# Antibody replacements against PatD

The target is the heterocyst frequency control protein PatD from Oscillatoriales.

Target sequence: MLTSMLPPEPHQQKYQEFHQALLRLQGAARETAPNRAALLKEASALQQFFQEQILSLSVEELPPELMPWLQSYHTETHKQLRLLAADLSFWQAARQPGTIEQRSAQVRTRLETLISYSETVLG

Starting antibody Fv, each chain numbered sequentially: VH: EVQLVESGAEVKKPGSSVKVSCMASGGTFRKYAFSWVRQAPGQGLEWMGGILPKSGLTNYAQKFQGRVTITADASTSTVYMELSSLRSEDTAVYYCARGLASRYSAPFGIAMGVWGQGTTVTVSS VL: QSALTQPASLSGSPGQSITISCSGSSSNIGRYNFVSWYQQHPGKAPKLIIYDVSKRPSGVSDRLSGSKSGTTASLTISGLQAEDEADYYCSSLVDFLTVVFGGGTKLTVL

The two are predicted to dock like this:
């Protein structure tokens, strides 16, 4: 039986902070009459946090058995964050009620995907 | 020694649902991912979906999206798979499987190290 | 119709080496290093024999080895024995949270 293999303590904190920030963004996106410009700002800050605090983590400091999964998580989440930025831009630009709802649903689905990914790396 | 014990064989009519259980013994339930894999007679293995019991995270193969629901009950160390709107081609052996390592080494049965013996579900009128 | 293609059957003689291929694409085997192989004897549940492309679980013979090149994974069985006669399945990660199996290969030892 393999024991639970967790990232080093400083890495665990960064993944947890990112996960919590995703949950806050999800909550804000679900509010009645959400502030779309503020959401775009929050998403940009979150993308910057991921790039500066998570993608910058040295793979040489990771246990070898964790490295392949964490590298895949980094790549996939970076892609989803770029797609989130696009989804939010389309939502902010939408003017008709039907289009606004379609774009907000896509943002919610994207956030669910990001949150699901983050749950695979939490300690 | 970890064992997965599945519920008994089922005979079902088309249009109904089946819920198969899989009880894990001899190990820490919440640390592992679980998958459901089926095998129709004379056919290959087909991944249906998986669950991370700690978080409740699930994911399903596209073919079963909308018909399959996978749940976990940590208090009984049991994973469930429910398949609705049954048809004859759902006749198969349904296996539960547990990941070899914790959630960081392939969350949904990429490395399924422990298998139940399978539950035969027969769908006929 | 599986996203991972295996030969339907292969055969070999005792003592020989045989290689089972698992052909995928840039969206699965070519993208991720999460390939597993399973052995299934008739009437039995599958058994994990290789994970993470080339790693063997405890208790699996070192006669079994795995590798990949590009979008194709391979399982090699050296020193073929009668007990190796079984069905073999590859699996891979797809779309980060989804798993697919190959169609399976029936290995006969003559």
């Amino acid at each position: 039986m393999l024991t639970s293999m967790l990232p080093p303590e400083p890495h665990q904190q960064k993944y947890q902070e990112f996960h919590q920030a995703l949950l806050r963004l999800q909550g804000a996106a679900r509010e009645t009459a959400p502030n779309r410009a503020a959401l775009l700002k929050e998403a940009s800050a979150l993308q910057q946090f991921f790039q500066e605090q998570i993608l910058s983590l040295s793979v040489e400091e990771l246990p070898p058995e964790l490295m392949p999964w964490l590298q895949s998580y980094h790549t996939e989440t970076h892609k989803q964050l770029r797609l989130l930025a696009a989804d939010l831009s389309f939502w902010q630009a939408a003017r008709q009620p039907g289009t606004i709802e379609q774009r907000s649903a896509q943002v919610r689905t994207r956030l669910e995907t990001l949150i699901s990914y983050s749950e695979t790396v939490l300690g | 020694e970890v064992q997965l014990v599945e519920s008994g064989a089922e005979v079902k009519k088309p249009g109904s649902s089946v819920k198969v259980s899989c009880m894990a013994s001899g190990g820490t339930f919440r640390k592992y991912a679980f998958s459901w894999v089926r095998q129709a007679p004379g056919q290959g293995l087909e991944w249906m979906g998986g669950i991370l019991p700690k978080s409740g995270l699930t994911n399903y193969a596209q073919k079963f999206q909308g018909r399959v629901t996978i749940t976990a009950d940590a208090s009984t160390s049991t994973v469930y798979m429910e398949l609705s709107s049954l048809r004859s081609e759902d006749t198969a052996v349904y296996y539960c499987a547990r990941g070899l390592a914790s959630r960081y080494s392939a969350p949904f049965g990429i490395a399924m190290g422990v298998w139940g013996q399978g539950t035969t579900v027969t769908v006929s009128s | 119709q599986s996203a991972l293609t295996q030969p339907a059957s292969l055969s070999g003689s005792p003592g020989q080496s045989i290689t089972i291929s698992c052909s995928g694409s840039s969206s699965n085997i070519g993208r991720y290093n999460f390939v597993s192989w399973y052995q299934q004897h008739p009437g039995k549940a599958p058994k994990l024999i290789i994970y993470d492309v080339s790693k063997r679980p405890s208790g699996v013979s070192d006669r079994l080895s795995g590798s990949k090149s590009g979008t194709t994974a391979s399982l090699t069985i050296s020193g073929l024995q009668a007990e190796d006669e079984a069905d073999y399945y590859c699996s891979s990660l797809v779309d980060f949270l989804t798993v697919v199996f190959g169609g399976g290969t029936k290995l006969t030892v003559l």

All structures and all judgments of binding here are computed, not measured.

## Heavy-chain Y104→G + light-chain F34→Y

Heavy-chain Y104, in CDR-H3, packs against target M5, L6, P7, L66 and V121 and hydrogen-bonds to G123's backbone. Light-chain F34, in CDR-L1, rests on target P68 and W69. What does this pair do to binding?

Predicted binding falls sharply from the starting design, our reference, and no reliable pose emerges. Glycine strips a ring from a hydrophobic patch, although the added light-chain hydroxyl could also hurt.

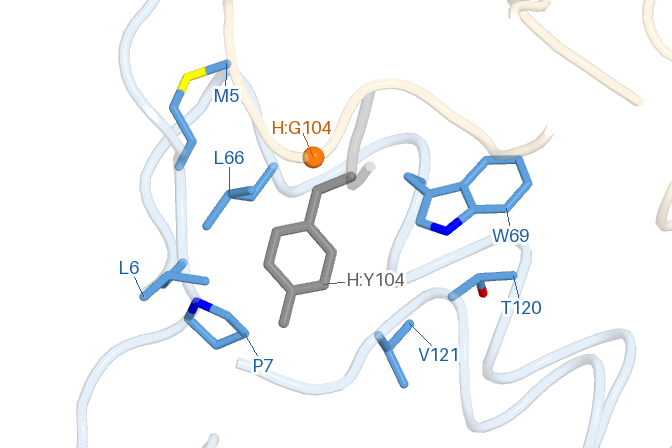
Heavy-chain Y104→G overlaid on the reference pose near target M5, L66 and V121, with the old side chain gray, the new orange and target residues blue. The close-ups each come from a single predicted structure, whose polar contacts are dashed; some don't hold up in repeat predictions, and the text doesn't count them.

## Heavy-chain L57→T + A106→F

L57, in CDR-H2, touches target S116, while A106, in CDR-H3, has no steady contact. What is the consequence for binding?

Modelled binding is reduced, and the pose is uncertain. Threonine may lose leucine's reach, or phenylalanine may crowd its loop.

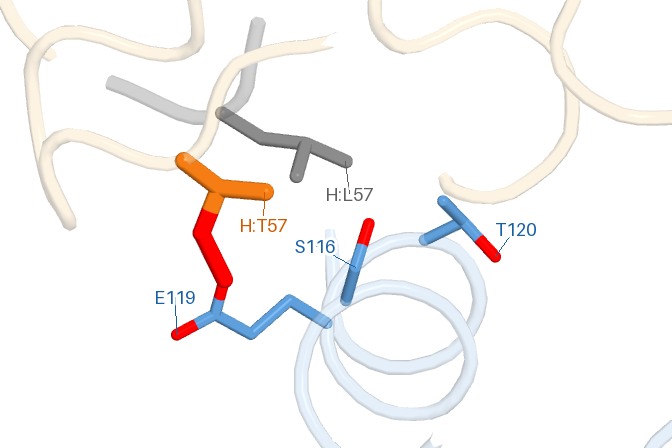
Heavy-chain L57→T beside target S116, E119 and T120.

## Heavy-chain G26→K + Y104→K

G26, in CDR-H1, has no lasting contact, whereas Y104 covers the hydrophobic patch around target L66. Is this variant worth pursuing?

No, it is predicted to bind far worse and cannot be placed reliably. Lysine's charge probably suits that patch poorly, though G26→K may contribute.

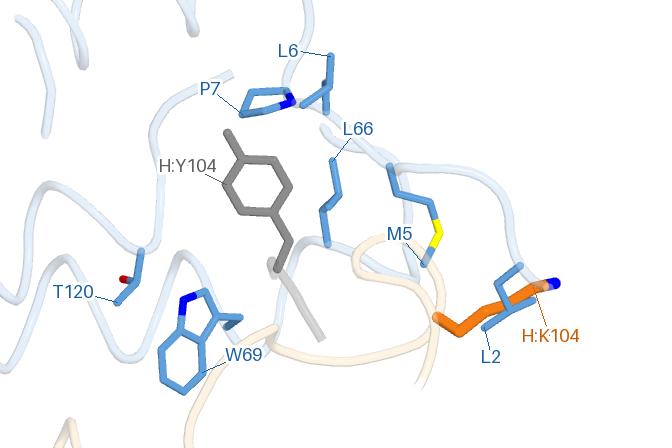
Heavy-chain Y104→K overlaid on the reference pose near target M5, L6 and L66.

## Heavy-chain Y32→A + Y104→H + light-chain Y32→R

Heavy-chain Y32, in CDR-H1, hydrogen-bonds to target L2's backbone, and Y104 lies against target M5 and L66. Light-chain Y32, in CDR-L1, packs against and hydrogen-bonds to target E76. How does replacing all three affect binding?

It severely impairs predicted binding, leaving no dependable pose. Three contacting tyrosines change together, so none can be singled out.

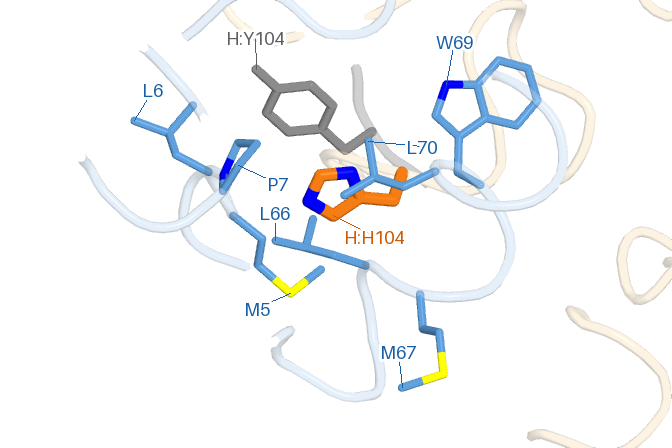
Heavy-chain Y104→H overlaid on the reference pose near target M5, L66 and W69.

## Heavy-chain S55→P + light-chain F34→Q

Heavy-chain S55, in CDR-H2, grazes target E119, and light-chain F34 lies against target P68 and W69. What follows for binding?

Computed binding is much weaker, with the pose unresolved. Polar glutamine may be a poor partner for those rings, and proline may distort CDR-H2.

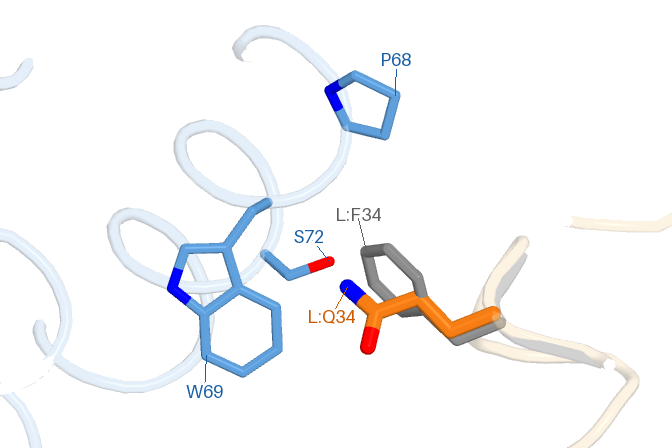
Light-chain F34→Q overlaid on the reference pose near target P68 and W69.

## Light-chain Y32→H + F96→Y

Y32 meets target E76, while F96, in CDR-L3, nestles among target W69, S72, Y73, E76 and Y117. Is this pair worth keeping?

No, expected binding is far worse, and no clear pose forms. That largely aromatic site may lack room for an extra hydroxyl, but the histidine could equally be responsible.

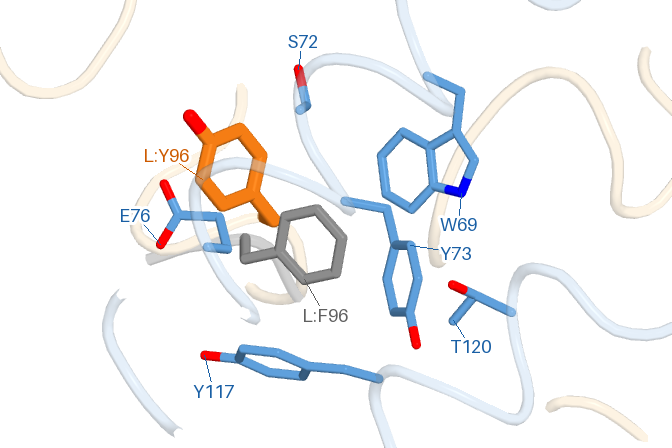
Light-chain F96→Y overlaid on the reference pose near target W69, Y73 and Y117.

## Heavy-chain K31→G + light-chain F96→M

Heavy-chain K31, in CDR-H1, only brushes target S4. Light-chain F96 occupies the site lined by target W69, Y73 and Y117. What do these replacements do to binding?

They enhance predicted binding, and this variant becomes the reference. Light-chain M96 keeps all of phenylalanine's partners, while heavy-chain G31 has no steady contact. In the heavy chain, S102 gains target M5 and P107 loses target T120. Flexible methionine may fit the site better, though removing the lysine could also help.

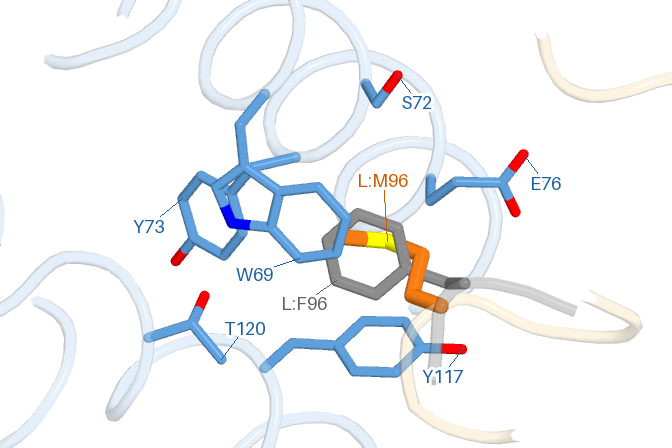
Light-chain F96→M among target W69, S72, Y73, E76 and Y117.

## Heavy-chain T28→S + S55→R

T28, in CDR-H1, makes no steady contact, and S55 just reaches target E119. What is the effect on binding?

Modelled binding improves, and both replacements enter the reference. R55 packs against target E119 and L122, while S28 stays clear. Heavy-chain Y104 loses its contact with target P7 and a hydrogen bond to V121's backbone. Arginine's long reach, with its positive charge near a glutamate, is the likelier source of the gain.

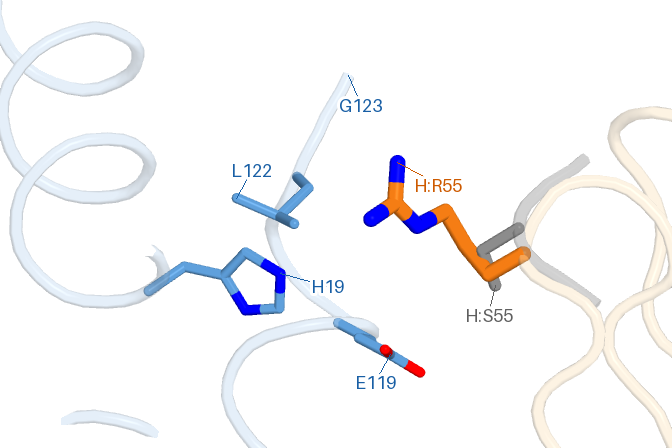
Heavy-chain S55→R beside target E119 and L122.

## Light-chain Y32→R + L93→I

In the current reference, Y32 simply packs against target E76, and L93, in CDR-L3, touches target W69. Is this variant worth taking forward?

No, it is predicted to bind worse. R32 forms a salt bridge with target E76 and a hydrogen bond to S72, and heavy-chain R55 bonds to target G123's backbone. However, I93 loses target W69, and light-chain L97 loses target S116. The lost packing may outweigh the new polar bonds.

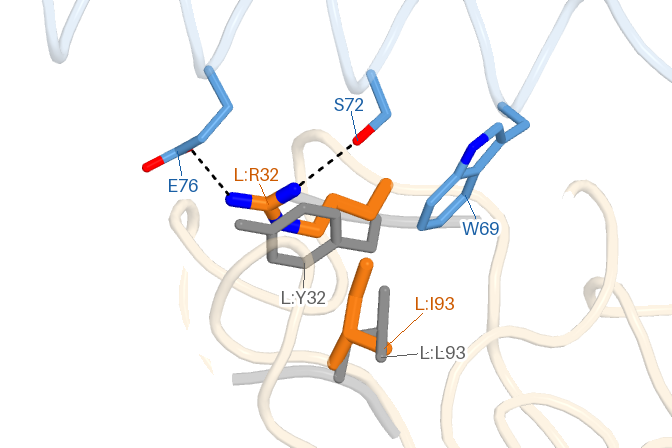
Light-chain Y32→R + L93→I near target W69, S72 and E76.

## Light-chain Y32→N + L93→S

Y32 and L93 cover target E76 and W69, respectively. How does this pair change binding?

It greatly weakens computed binding, and no trustworthy pose results. Both new side chains are smaller and polar, so they probably leave this helix poorly covered.

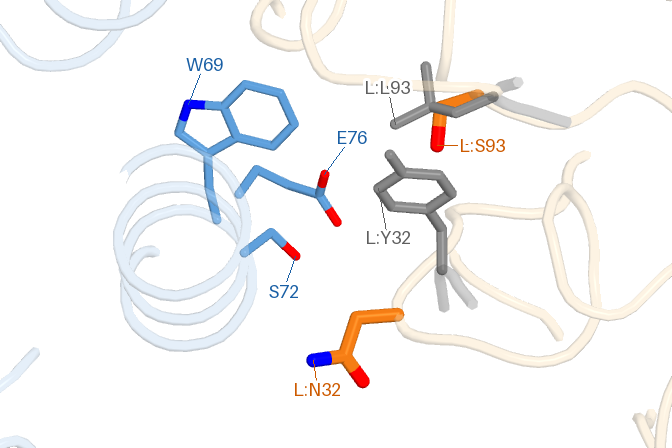
Light-chain Y32→N + L93→S overlaid on the reference pose near target W69 and E76.

## Heavy-chain L57→Y + Y104→A + light-chain F34→I

Heavy-chain L57 touches target S116, and Y104 now packs against target L66 and V121. Light-chain F34 meets target P68 and W69. What is the binding consequence?

Predicted binding is greatly reduced. Light-chain I34 keeps both partners. Heavy-chain Y57 hydrogen-bonds to target S116 and reaches E119 and T120, while heavy-chain R55 gains a salt bridge to target E119 and a hydrogen bond to H19. Heavy-chain A104, however, only skims target M5, L66 and W69. Losing that ring may matter, but the contacts alone do not explain so large a drop.

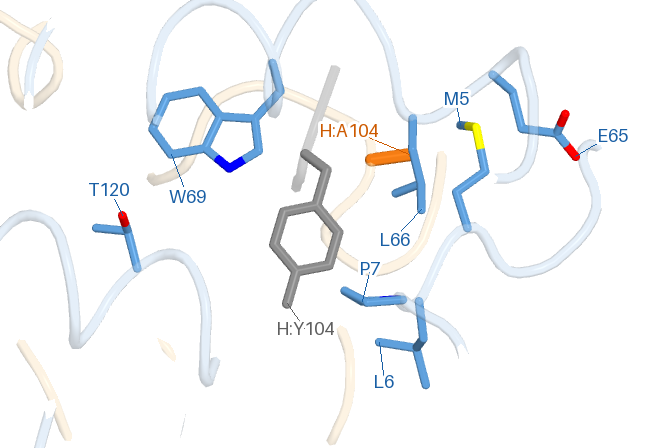
Heavy-chain Y104→A near target M5, L66 and W69.

## Heavy-chain Y32→F + R55→Y + S105→A

Y32 now only grazes target L2, R55 lies along target E119 and L122, and S105, in CDR-H3, has no stable partner. Is this combination worth pursuing?

No, modelled binding is far worse. The antibody adopts a different pose, with F32 on target E60, Y55 on target V59, P64 and M67, and A105 on target L55. Losing arginine may help release the earlier pose, so these contacts say little about the original site.

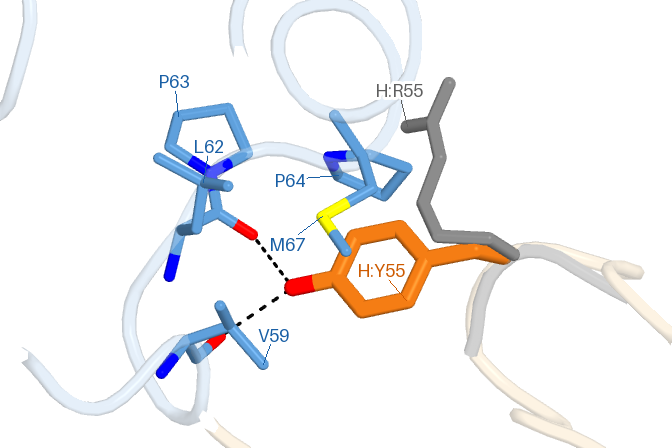
Heavy-chain R55→Y near target V59, P64 and M67, with the reference binder overlaid on the variant's pose.

## Heavy-chain R55→F + P107→L

R55 contacts target E119 and L122, and P107, in CDR-H3, sits against target W69. What does replacing them do to binding?

It strongly impairs expected binding, and no convincing pose appears. Phenylalanine lacks arginine's charge, while leucine may loosen a loop that proline holds in shape.

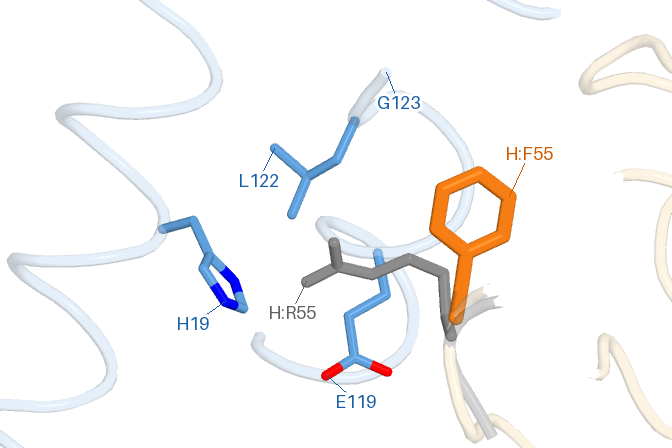
Heavy-chain R55→F overlaid on the reference pose near target E119 and L122.

## Heavy-chain A101→F + light-chain L97→S

Heavy-chain A101, in CDR-H3, has no steady contact in the reference. Light-chain L97, in CDR-L3, packs against target S116 and Y117. What is the result for binding?

Predicted binding drops steeply, with no settled pose. Serine probably gives up packing against target Y117, and phenylalanine may be too bulky for its position.

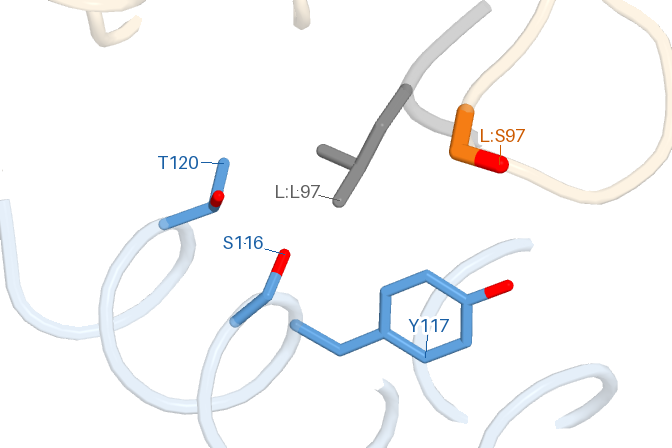
Light-chain L97→S beside target S116 and Y117.

## Heavy-chain S102→P + Y104→H + light-chain Y32→F

Heavy-chain S102, in CDR-H3, brushes target L2 and M5, and Y104 packs against target L66 and V121. Light-chain Y32 rests on target E76. Is this variant worth keeping?

Yes, it is predicted to bind better and becomes the reference. Light-chain F32 still packs against target E76, suggesting the hydroxyl is dispensable. In the heavy chain, P102 has no steady contact, H104 only grazes target M5, and A101 regains target L2. Proline might stiffen CDR-H3 favorably, but the contacts do not clearly explain the gain. Y104→H also appeared in a much weaker variant, so its effect may depend on the accompanying residues.

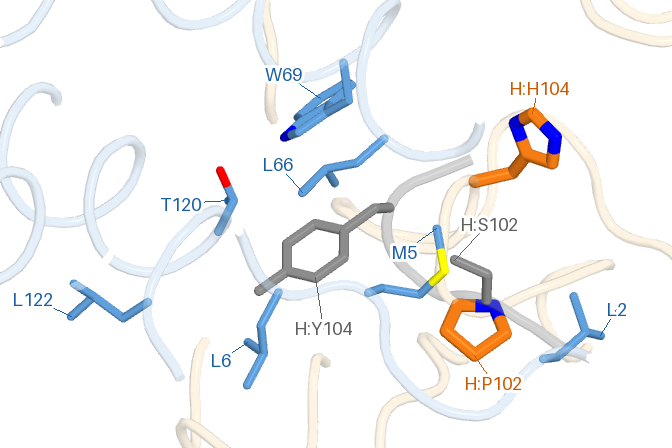
Heavy-chain S102→P + Y104→H near target L2, M5 and L66.

## The resulting design

This last reference is the best design overall. It carries heavy-chain T28→S + K31→G + S55→R + S102→P + Y104→H and light-chain Y32→F + F96→M. Its predicted binding is far better than the starting design's, with moderate confidence in the interface.

Final sequence: VH: EVQLVESGAEVKKPGSSVKVSCMASGGSFRGYAFSWVRQAPGQGLEWMGGILPKRGLTNYAQKFQGRVTITADASTSTVYMELSSLRSEDTAVYYCARGLAPRHSAPFGIAMGVWGQGTTVTVSS VL: QSALTQPASLSGSPGQSITISCSGSSSNIGRFNFVSWYQQHPGKAPKLIIYDVSKRPSGVSDRLSGSKSGTTASLTISGLQAEDEADYYCSSLVDMLTVVFGGGTKLTVL

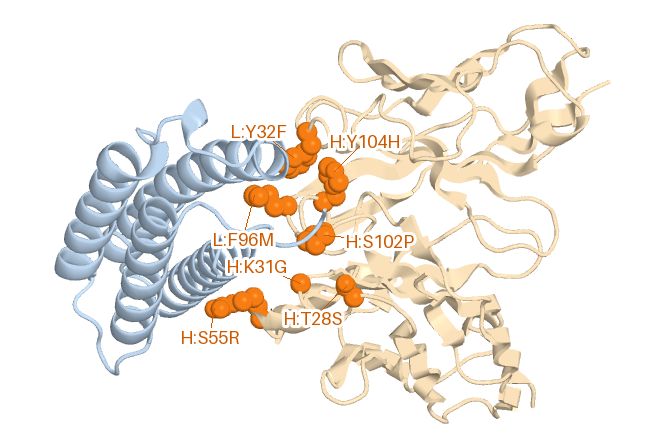
The whole final complex, with the target pale blue, the binder pale orange and side chains that differ from the start as orange spheres.

## What PatD wants from a binder

The predictions favor hydrophobic packing around target W69, supplied by light-chain F34, L93 and M96 and heavy-chain P107. Light-chain M96 and L97 also cover target Y117. At target E76, they favor a ring at light-chain 32 alongside the salt bridge from light-chain R31. Elsewhere, they favor heavy-chain R55 along target E119 and L122, heavy-chain L57 on target S116, and small heavy-chain A101 on target L2.

Because every trial combines replacements, the cautions are inferences. The predictions disfavor polar side chains at light-chain 34, 93, 96 and 97, aromatics or proline at heavy-chain 55, and glycine, alanine or lysine at heavy-chain 104, where tyrosine or histidine can serve. They also discourage trading existing packing for extra hydrogen bonds or salt bridges.